Scientist: The target is a MafI family immunity protein from Planctomycetia. Where does our nanobody sit on it?

Colleague: On a largely helical surface with adjoining loops. All structures and binding outcomes here are computed predictions, not assay measurements.

Scientist: The target sequence is: MQLADRIKHIGNQFVDRIDPQVISDAVEYADFSECKLAVEMLCDQLFEYDVPITSDEFLQFQQLAIETQADAERIETLHSLVRSSSP

The starting nanobody is: DVQLQESGGGSVQAGGSLTLSCTASGLILRLTGFGWYRQAPGKERELIATIYSDGFTIYKDSVQGRFIITRDNTGDNTKSTVTLQMNRLKPEDTAVYYCNTLDGDTNEVTWGQGTRVTVSS

The predicted pose of the binder on its target:
């Protein structure tokens, strides 16, 4: 699977939790070979809007950040949005 | 440069336990954290657990409650060791397990060579 497709797939998981236009604008960078920027923008928007995410979703971001060379510290701060899925 | 060495893999019966270790050596002070990945036969490599420099941990739902990642916080600036305690192992946990780490300044990723875990039913 190409990186751009994975970025869009991951972004689309959030369209019912944040304005879909915000997601669309961020993932569109992947279509222009700006995958690093797309990942970083997604993280920034989720953090700015305090969007809760699952552990599995966060780990998908972490793995994607490694593959796109996105700023590791930006992804790391996103962990504050992770909601425990069980005790 | 940073070097990673995994160890602790092997074969175990379902329900058993294993402890994996990942030791980083070299210029380790800039590392942001460690991740454990696994790759089952015919599958893509997946991140299953991570531990950050502040000690925060995150687990994939499929291993939550069974796997525990810990980090040695002794302050030795030449080596750092991260462990993955794997309990109540299931046949679907069979995979090659890899650790990785990332240099916070350069974003350079270092991978270990992998350690094989086989869980028999």
């Amino acid at each position: 699977m190409q990186l751009a497709d994975r970025i869009k797939h991951i972004g689309n998981q959030f369209v019912d939790r944040i304005d879909p236009q915000v997601i669309s604008d961020a993932v569109e960078y992947a279509d222009f070979s700006e995958c690093k920027l797309a990942v970083e923008m997604l993280c920034d928007q989720l953090f700015e809007y305090d969007v809760p995410i699952t552990s599995d979703e966060f780990l998908q971001f972490q793995q994607l950040a490694i593959e796109t060379q996105a700023d590791a510290e930006r992804i790391e701060t996103l962990h504050s949005l992770v909601r425990s899925s069980s005790p | 440069d940073v070097q990673l060495q995994e160890s602790g893999g092997g074969s175990v019966q379902a329900g058993g336990s294993l402890t994996l270790s990942c030791t980083a050596s070299g210029l380790i002070l800039r590392l942001t954290g460690f991740g454990w990945y696994r790759q089952a036969p015919g599958k893509e490599r997946e991140l299953i657990a991570t531990i950050y420099s502040d000690g925060f941990t995150i687990y994939k739902d499929s291993v939550q409650g069974r796997f525990i990642i810990t980090r040695d916080n002794t302050g030795d600036n030449t080596k750092s060791t991260v462990t993955l305690q794997m309990n109540r192992l299931k046949p679907e946990d069979t995979a090659v397990y890899y650790c990785n780490t990332l240099d916070g300044d350069t974003n350079e990723v270092t991978w270990g060579q992998g350690t094989r875990v086989t869980v028999s039913s």

Numbering runs sequentially along each chain, not by an antibody scheme. What touches what?

Colleague: The binder's framework residues Y37, R45 and L47 meet target Q63. Its second binding loop, CDR2, lies against target S55, F58, L59, Q62, E76 and H79, while CDR3 reaches target I66 and Q69.

Scientist: Binder N107 hydrogen-bonds to the backbone of target Q69. Does N107F disrupt association?

Colleague: Yes, predicted association is severely disrupted, and no reliable pose emerges. The ring cannot make that bond and may be too bulky here.

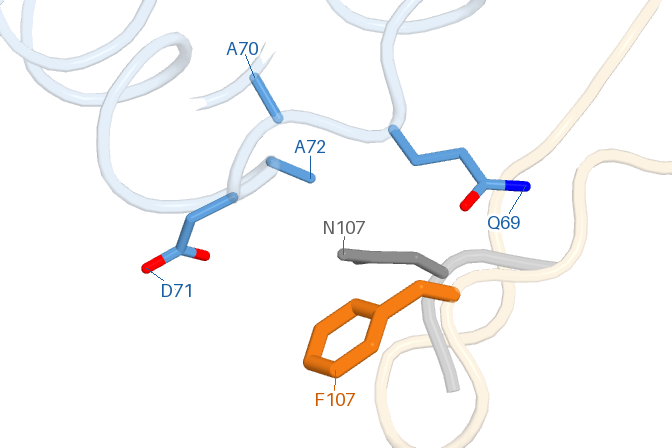
N107F on the earlier pose near target Q69, A70, D71 and A72, with the old side chain gray, the new orange and target residues blue. Here and below, any dashes link polar atoms that lie close in one sampled model; the text follows the consensus of the predictions, so the two can differ.

Scientist: Binder I58 rests against target S55, F58 and L59. Tighter or looser binding after I58Y, with N107K replacing the Q69 partner?

Colleague: Much looser, as modelled, with no dependable placement. Both side chains grow, so crowding is plausible, but this round cannot separate them.

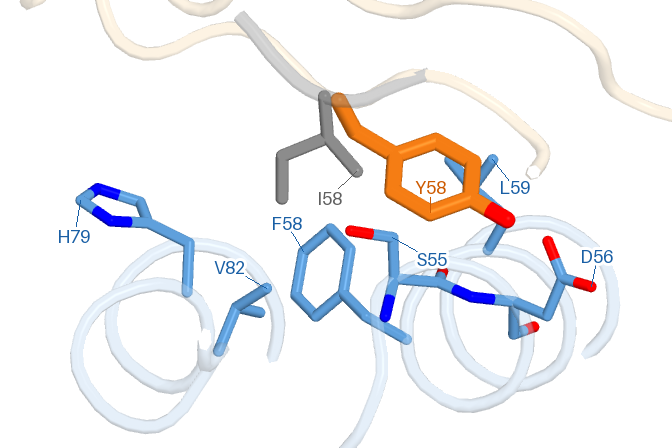
I58Y on the earlier pose, near target S55, F58 and L59.

Scientist: Binder Y59 only grazes target S55 and L59. Where does Y59D stand relative to the reference, our best design so far?

Colleague: Level in predicted binding, so it isn't kept. The aspartate skims the same residues plus target D56, and binder K60 now meets target L59. The position seems peripheral.

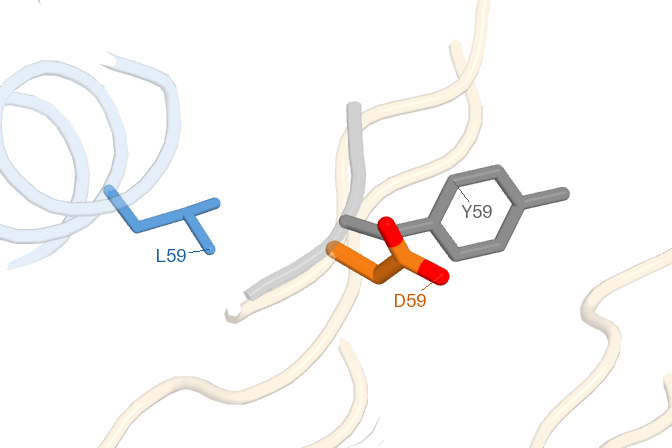
Y59D beside target L59.

Scientist: Back to binder N107 and its bond to target Q69. Does N107V improve complementarity?

Colleague: Yes, predicted binding improves greatly, making this the reference. Valine lies against target I66, which binder V109 leaves, and binder L102 gains target Q62. A compact hydrophobic group probably suits I66 better than a large ring does.

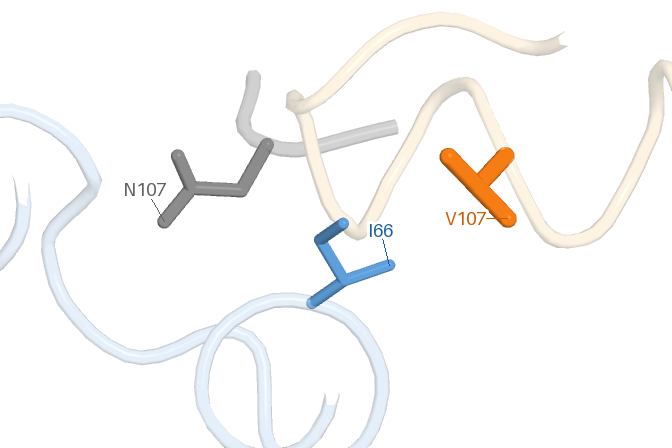
N107V beside target I66, with the earlier binder laid onto the variant's pose.

Scientist: Binder I58 now touches target V82 as well as S55, F58 and L59. Does I58S bring stronger binding?

Colleague: No, computed binding weakens sharply, without a settled pose. Small, polar serine probably leaves that mostly hydrophobic patch poorly covered.

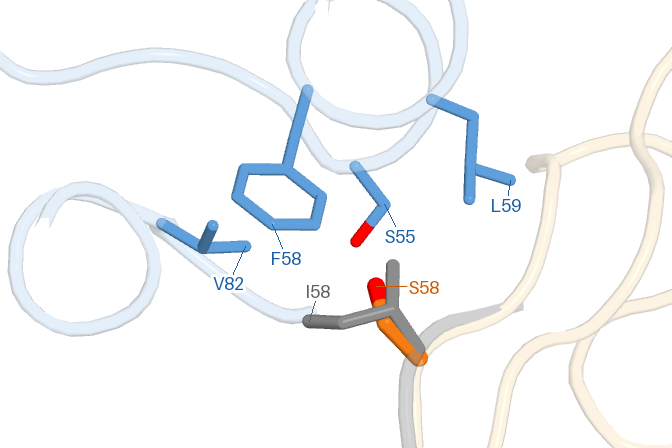
I58S on the earlier pose, near target S55, F58, L59 and V82.

Scientist: Next come Y52P, D54P, G104D and V107L. Binder Y52 contacts target F58 and E76 and hydrogen-bonds to Q62. Binder D54 sits near the like-charged E76, G104 brushes target I66 and Q69, and V107 meets I66. Does the set disrupt association?

Colleague: Yes, badly, in the prediction, and no pose is trustworthy. Two prolines might distort CDR2, though any of the four swaps could contribute.

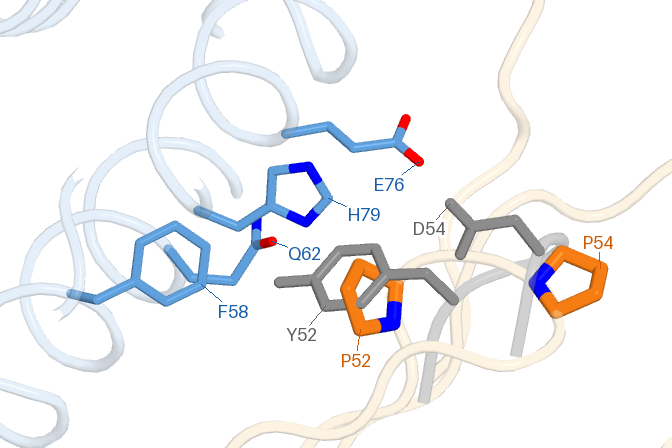
Y52P and D54P on the earlier pose, near target F58, Q62, E76 and H79.

Scientist: Tighter or looser after G104R alone, replacing the glycine that brushes target I66 and Q69?

Colleague: Far looser is the prediction, with the placement uncertain. Arginine may not fit, or the loop may need glycine's flexibility.

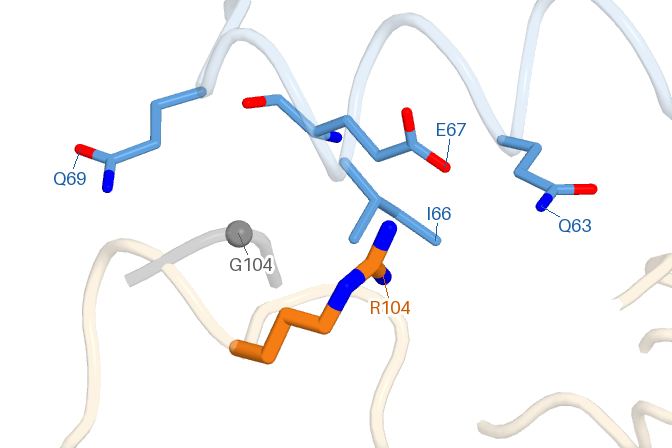
G104R on the earlier pose, near target Q63, I66, E67 and Q69.

Scientist: Binder T50 touches target L59, D54 neighbours target E76, L102 contacts target Q62 and I66, and D105 grazes target Q69. Where does a variant with T50I, D54T, L102A and D105E stand?

Colleague: Far behind the reference in modelled binding, with no clear pose. Shortening L102 could cost hydrophobic packing, but no swap is isolated.

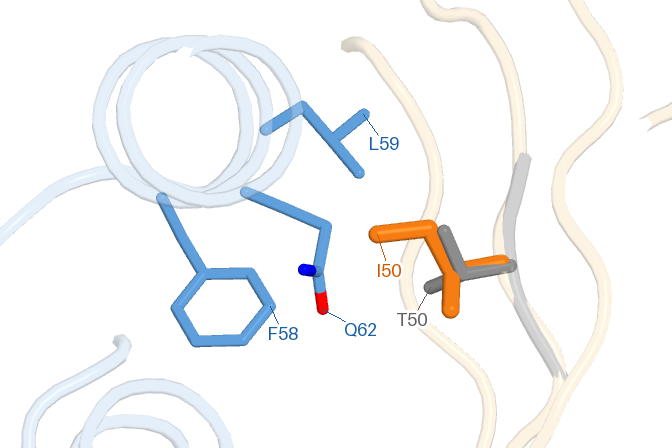
T50I on the earlier pose, near target F58, L59 and Q62.

Scientist: Does I58A, trimming the side chain against target S55, F58, L59 and V82, improve complementarity?

Colleague: No, predicted binding worsens. Alanine keeps only F58 and L59. Binder F56 picks up target F58 and V82, while binder T32 loses target A72. A methyl group apparently does only part of isoleucine's job.

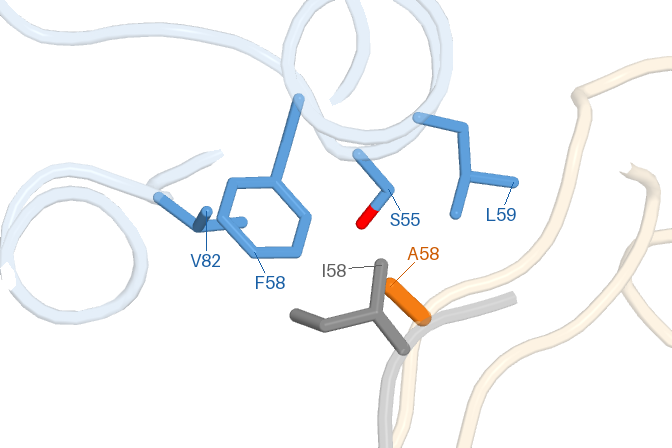
I58A with target S55, F58, L59 and V82.

Scientist: On that same patch, does I58Y alone bring stronger binding?

Colleague: No, expected binding weakens greatly, and no convincing pose appears. Taken with serine and alanine, this suggests the patch favors a medium-sized hydrophobic group.

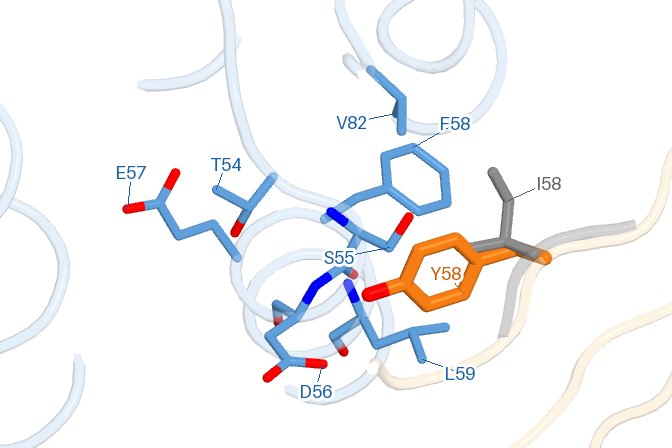
I58Y on the earlier pose, near target S55, F58, L59 and V82.

Scientist: Now T32L, G33L, Y52F and F56V. Binder T32 touches target A72, G33 has no steady partner, Y52 meets target F58, Q62 and E76, and F56 leans on target H79. Do these disrupt association?

Colleague: No, predicted association is promoted, and all four join V107 in the reference. Binder F52 contacts target F58, I75 and H79, and L32 meets target E76. Binder L33 skims target Q62 and I75, and V56 skims H79.

Elsewhere, binder T50 takes over the hydrogen bond to Q62, V109 regains target I66, L102 loses its packing against both, and D54 no longer sits close to E76. Better hydrophobic fit and less charge repulsion may explain the gain, but the credit belongs to the set.

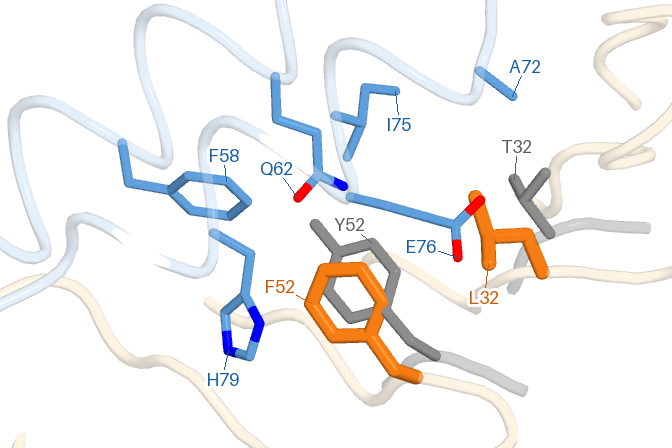
Y52F and T32L with target F58, Q62, A72, I75, E76 and H79.

Scientist: Binder L32 and L33 have those contacts, S53 has no steady one, and I58 covers target S55, F58 and L59. Tighter or looser after L32T, L33I, S53N and I58A?

Colleague: Much looser by prediction, with no reliable pose. I58A is unfavorable alone, so it probably contributes.

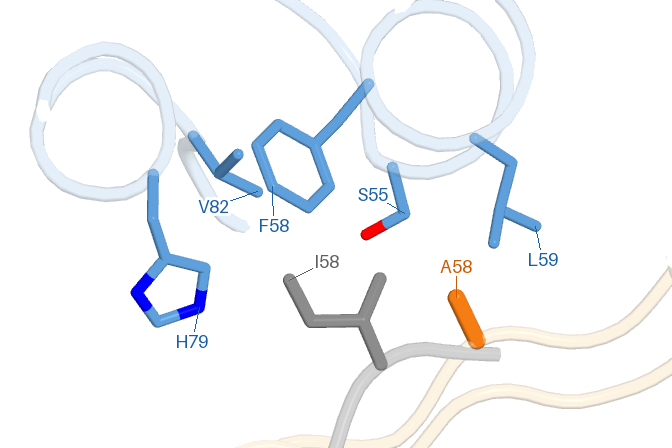
I58A with target S55, F58, L59, H79 and V82.

Scientist: Binder R30 makes no lasting target contact. Where does R30S stand?

Colleague: Level with the reference in computed binding, so R30 stays. Serine finds no partner either, which likely explains the indifference.

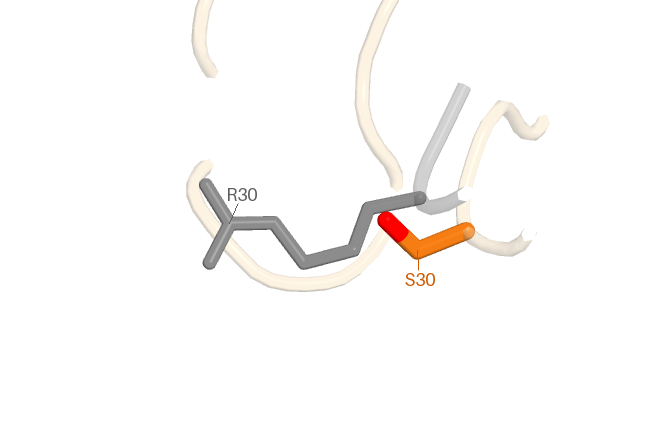
R30S, with no target residue close enough to draw.

Scientist: Binder I58 still covers target S55, F58 and L59, and N100 grazes target I66. Does I58Y with N100M improve complementarity?

Colleague: No, predicted binding worsens greatly. Tyrosine keeps those partners, adds target H79 and V82, and hydrogen-bonds to H79. Methionine only brushes I66, and binder V109 loses it. The contacts don't readily explain so large a drop, though it echoes I58Y alone.

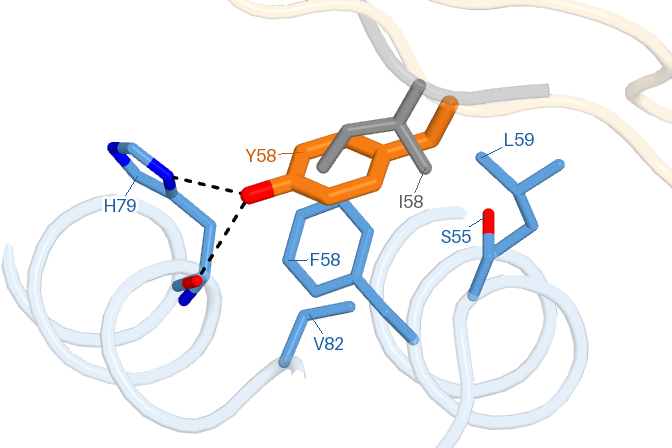
I58Y with target S55, F58, L59, H79 and V82.

Scientist: In the current reference, binder V107 lies against target D71 and A72, and E108 has no steady contact. Does V107N with E108K bring stronger binding?

Colleague: Yes, stronger binding is predicted, and both swaps are kept. The restored asparagine hydrogen-bonds to D71 and the backbone of A72. Binder L32, T50 and I58 gain target A72, L59 and V82, respectively. Asparagine may suit now because the position faces polar partners rather than target I66. Binder K108 has no steady contact, but its charge could help near this acidic target, and the two effects can't be separated.

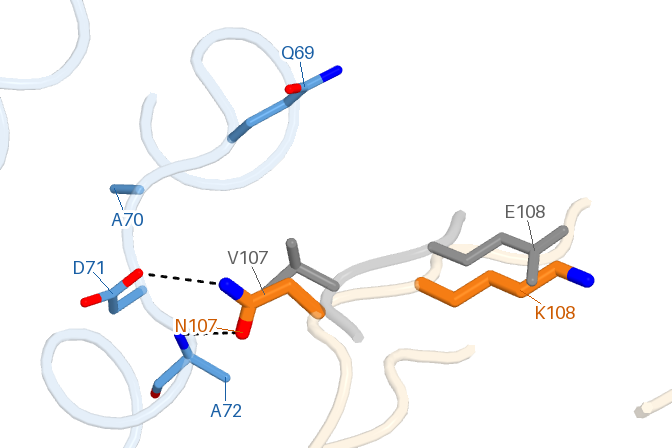
V107N and E108K with target Q69, A70, D71 and A72.

Scientist: Binder L32 touches target A72 and E76, F52 meets target F58, I75 and H79, G55 has no steady partner, and G104 skims A72. Do L32S, F52Y, G55D and G104S disrupt association?

Colleague: Yes, modelled association suffers, so the reference stands. Binder S32 keeps only E76. Binder Y52 trades I75 for target Q62, hydrogen-bonding to it, while binder T50 loses its packing there. The other two swaps leave their contacts unchanged. Reduced hydrophobic contact is a plausible cause, though no single swap can be blamed.

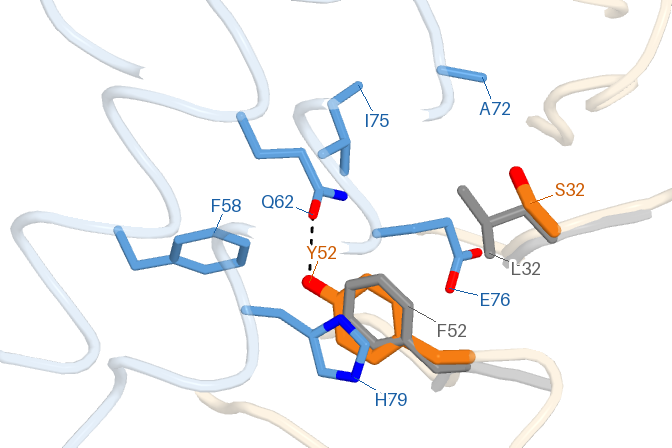
F52Y and L32S with target F58, Q62, A72, I75, E76 and H79.

Scientist: Which design is best overall?

Colleague: The one carrying T32L, G33L, Y52F, F56V and E108K, with position 107 back to asparagine. It has a confident pose and is predicted to bind far better than the start: DVQLQESGGGSVQAGGSLTLSCTASGLILRLLLFGWYRQAPGKERELIATIFSDGVTIYKDSVQGRFIITRDNTGDNTKSTVTLQMNRLKPEDTAVYYCNTLDGDTNKVTWGQGTRVTVSS

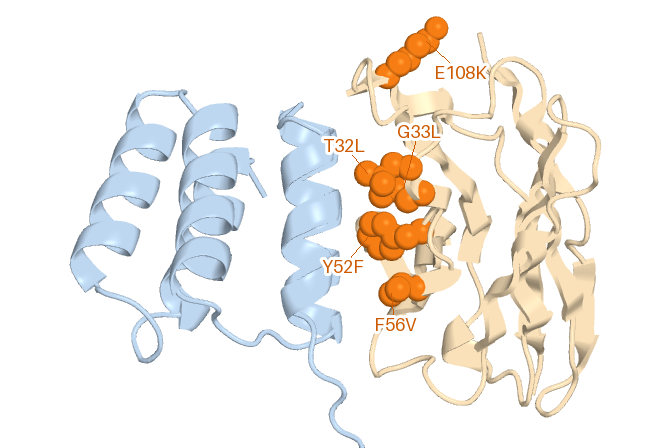
The final complex, with the target pale blue, the binder pale orange and side chains differing from the start as orange spheres.

Scientist: So what does this target want from a binder?

Colleague: The predictions favor isoleucine at binder position 58, against target F58, L59 and V82. With less certainty, since they arrive in a group, they favor phenylalanine at 52 against target F58, I75 and H79, and leucine at 32 against target A72 and E76. Around these, the framework holds target Q63 and binder T50 hydrogen-bonds to target Q62. Binder position 107 seems to depend on its surroundings: valine beside target I66, asparagine beside target D71 and A72.

The predictions argue against serine, alanine or tyrosine at binder position 58, phenylalanine at 107, arginine at 104 and, more tentatively, prolines in CDR2.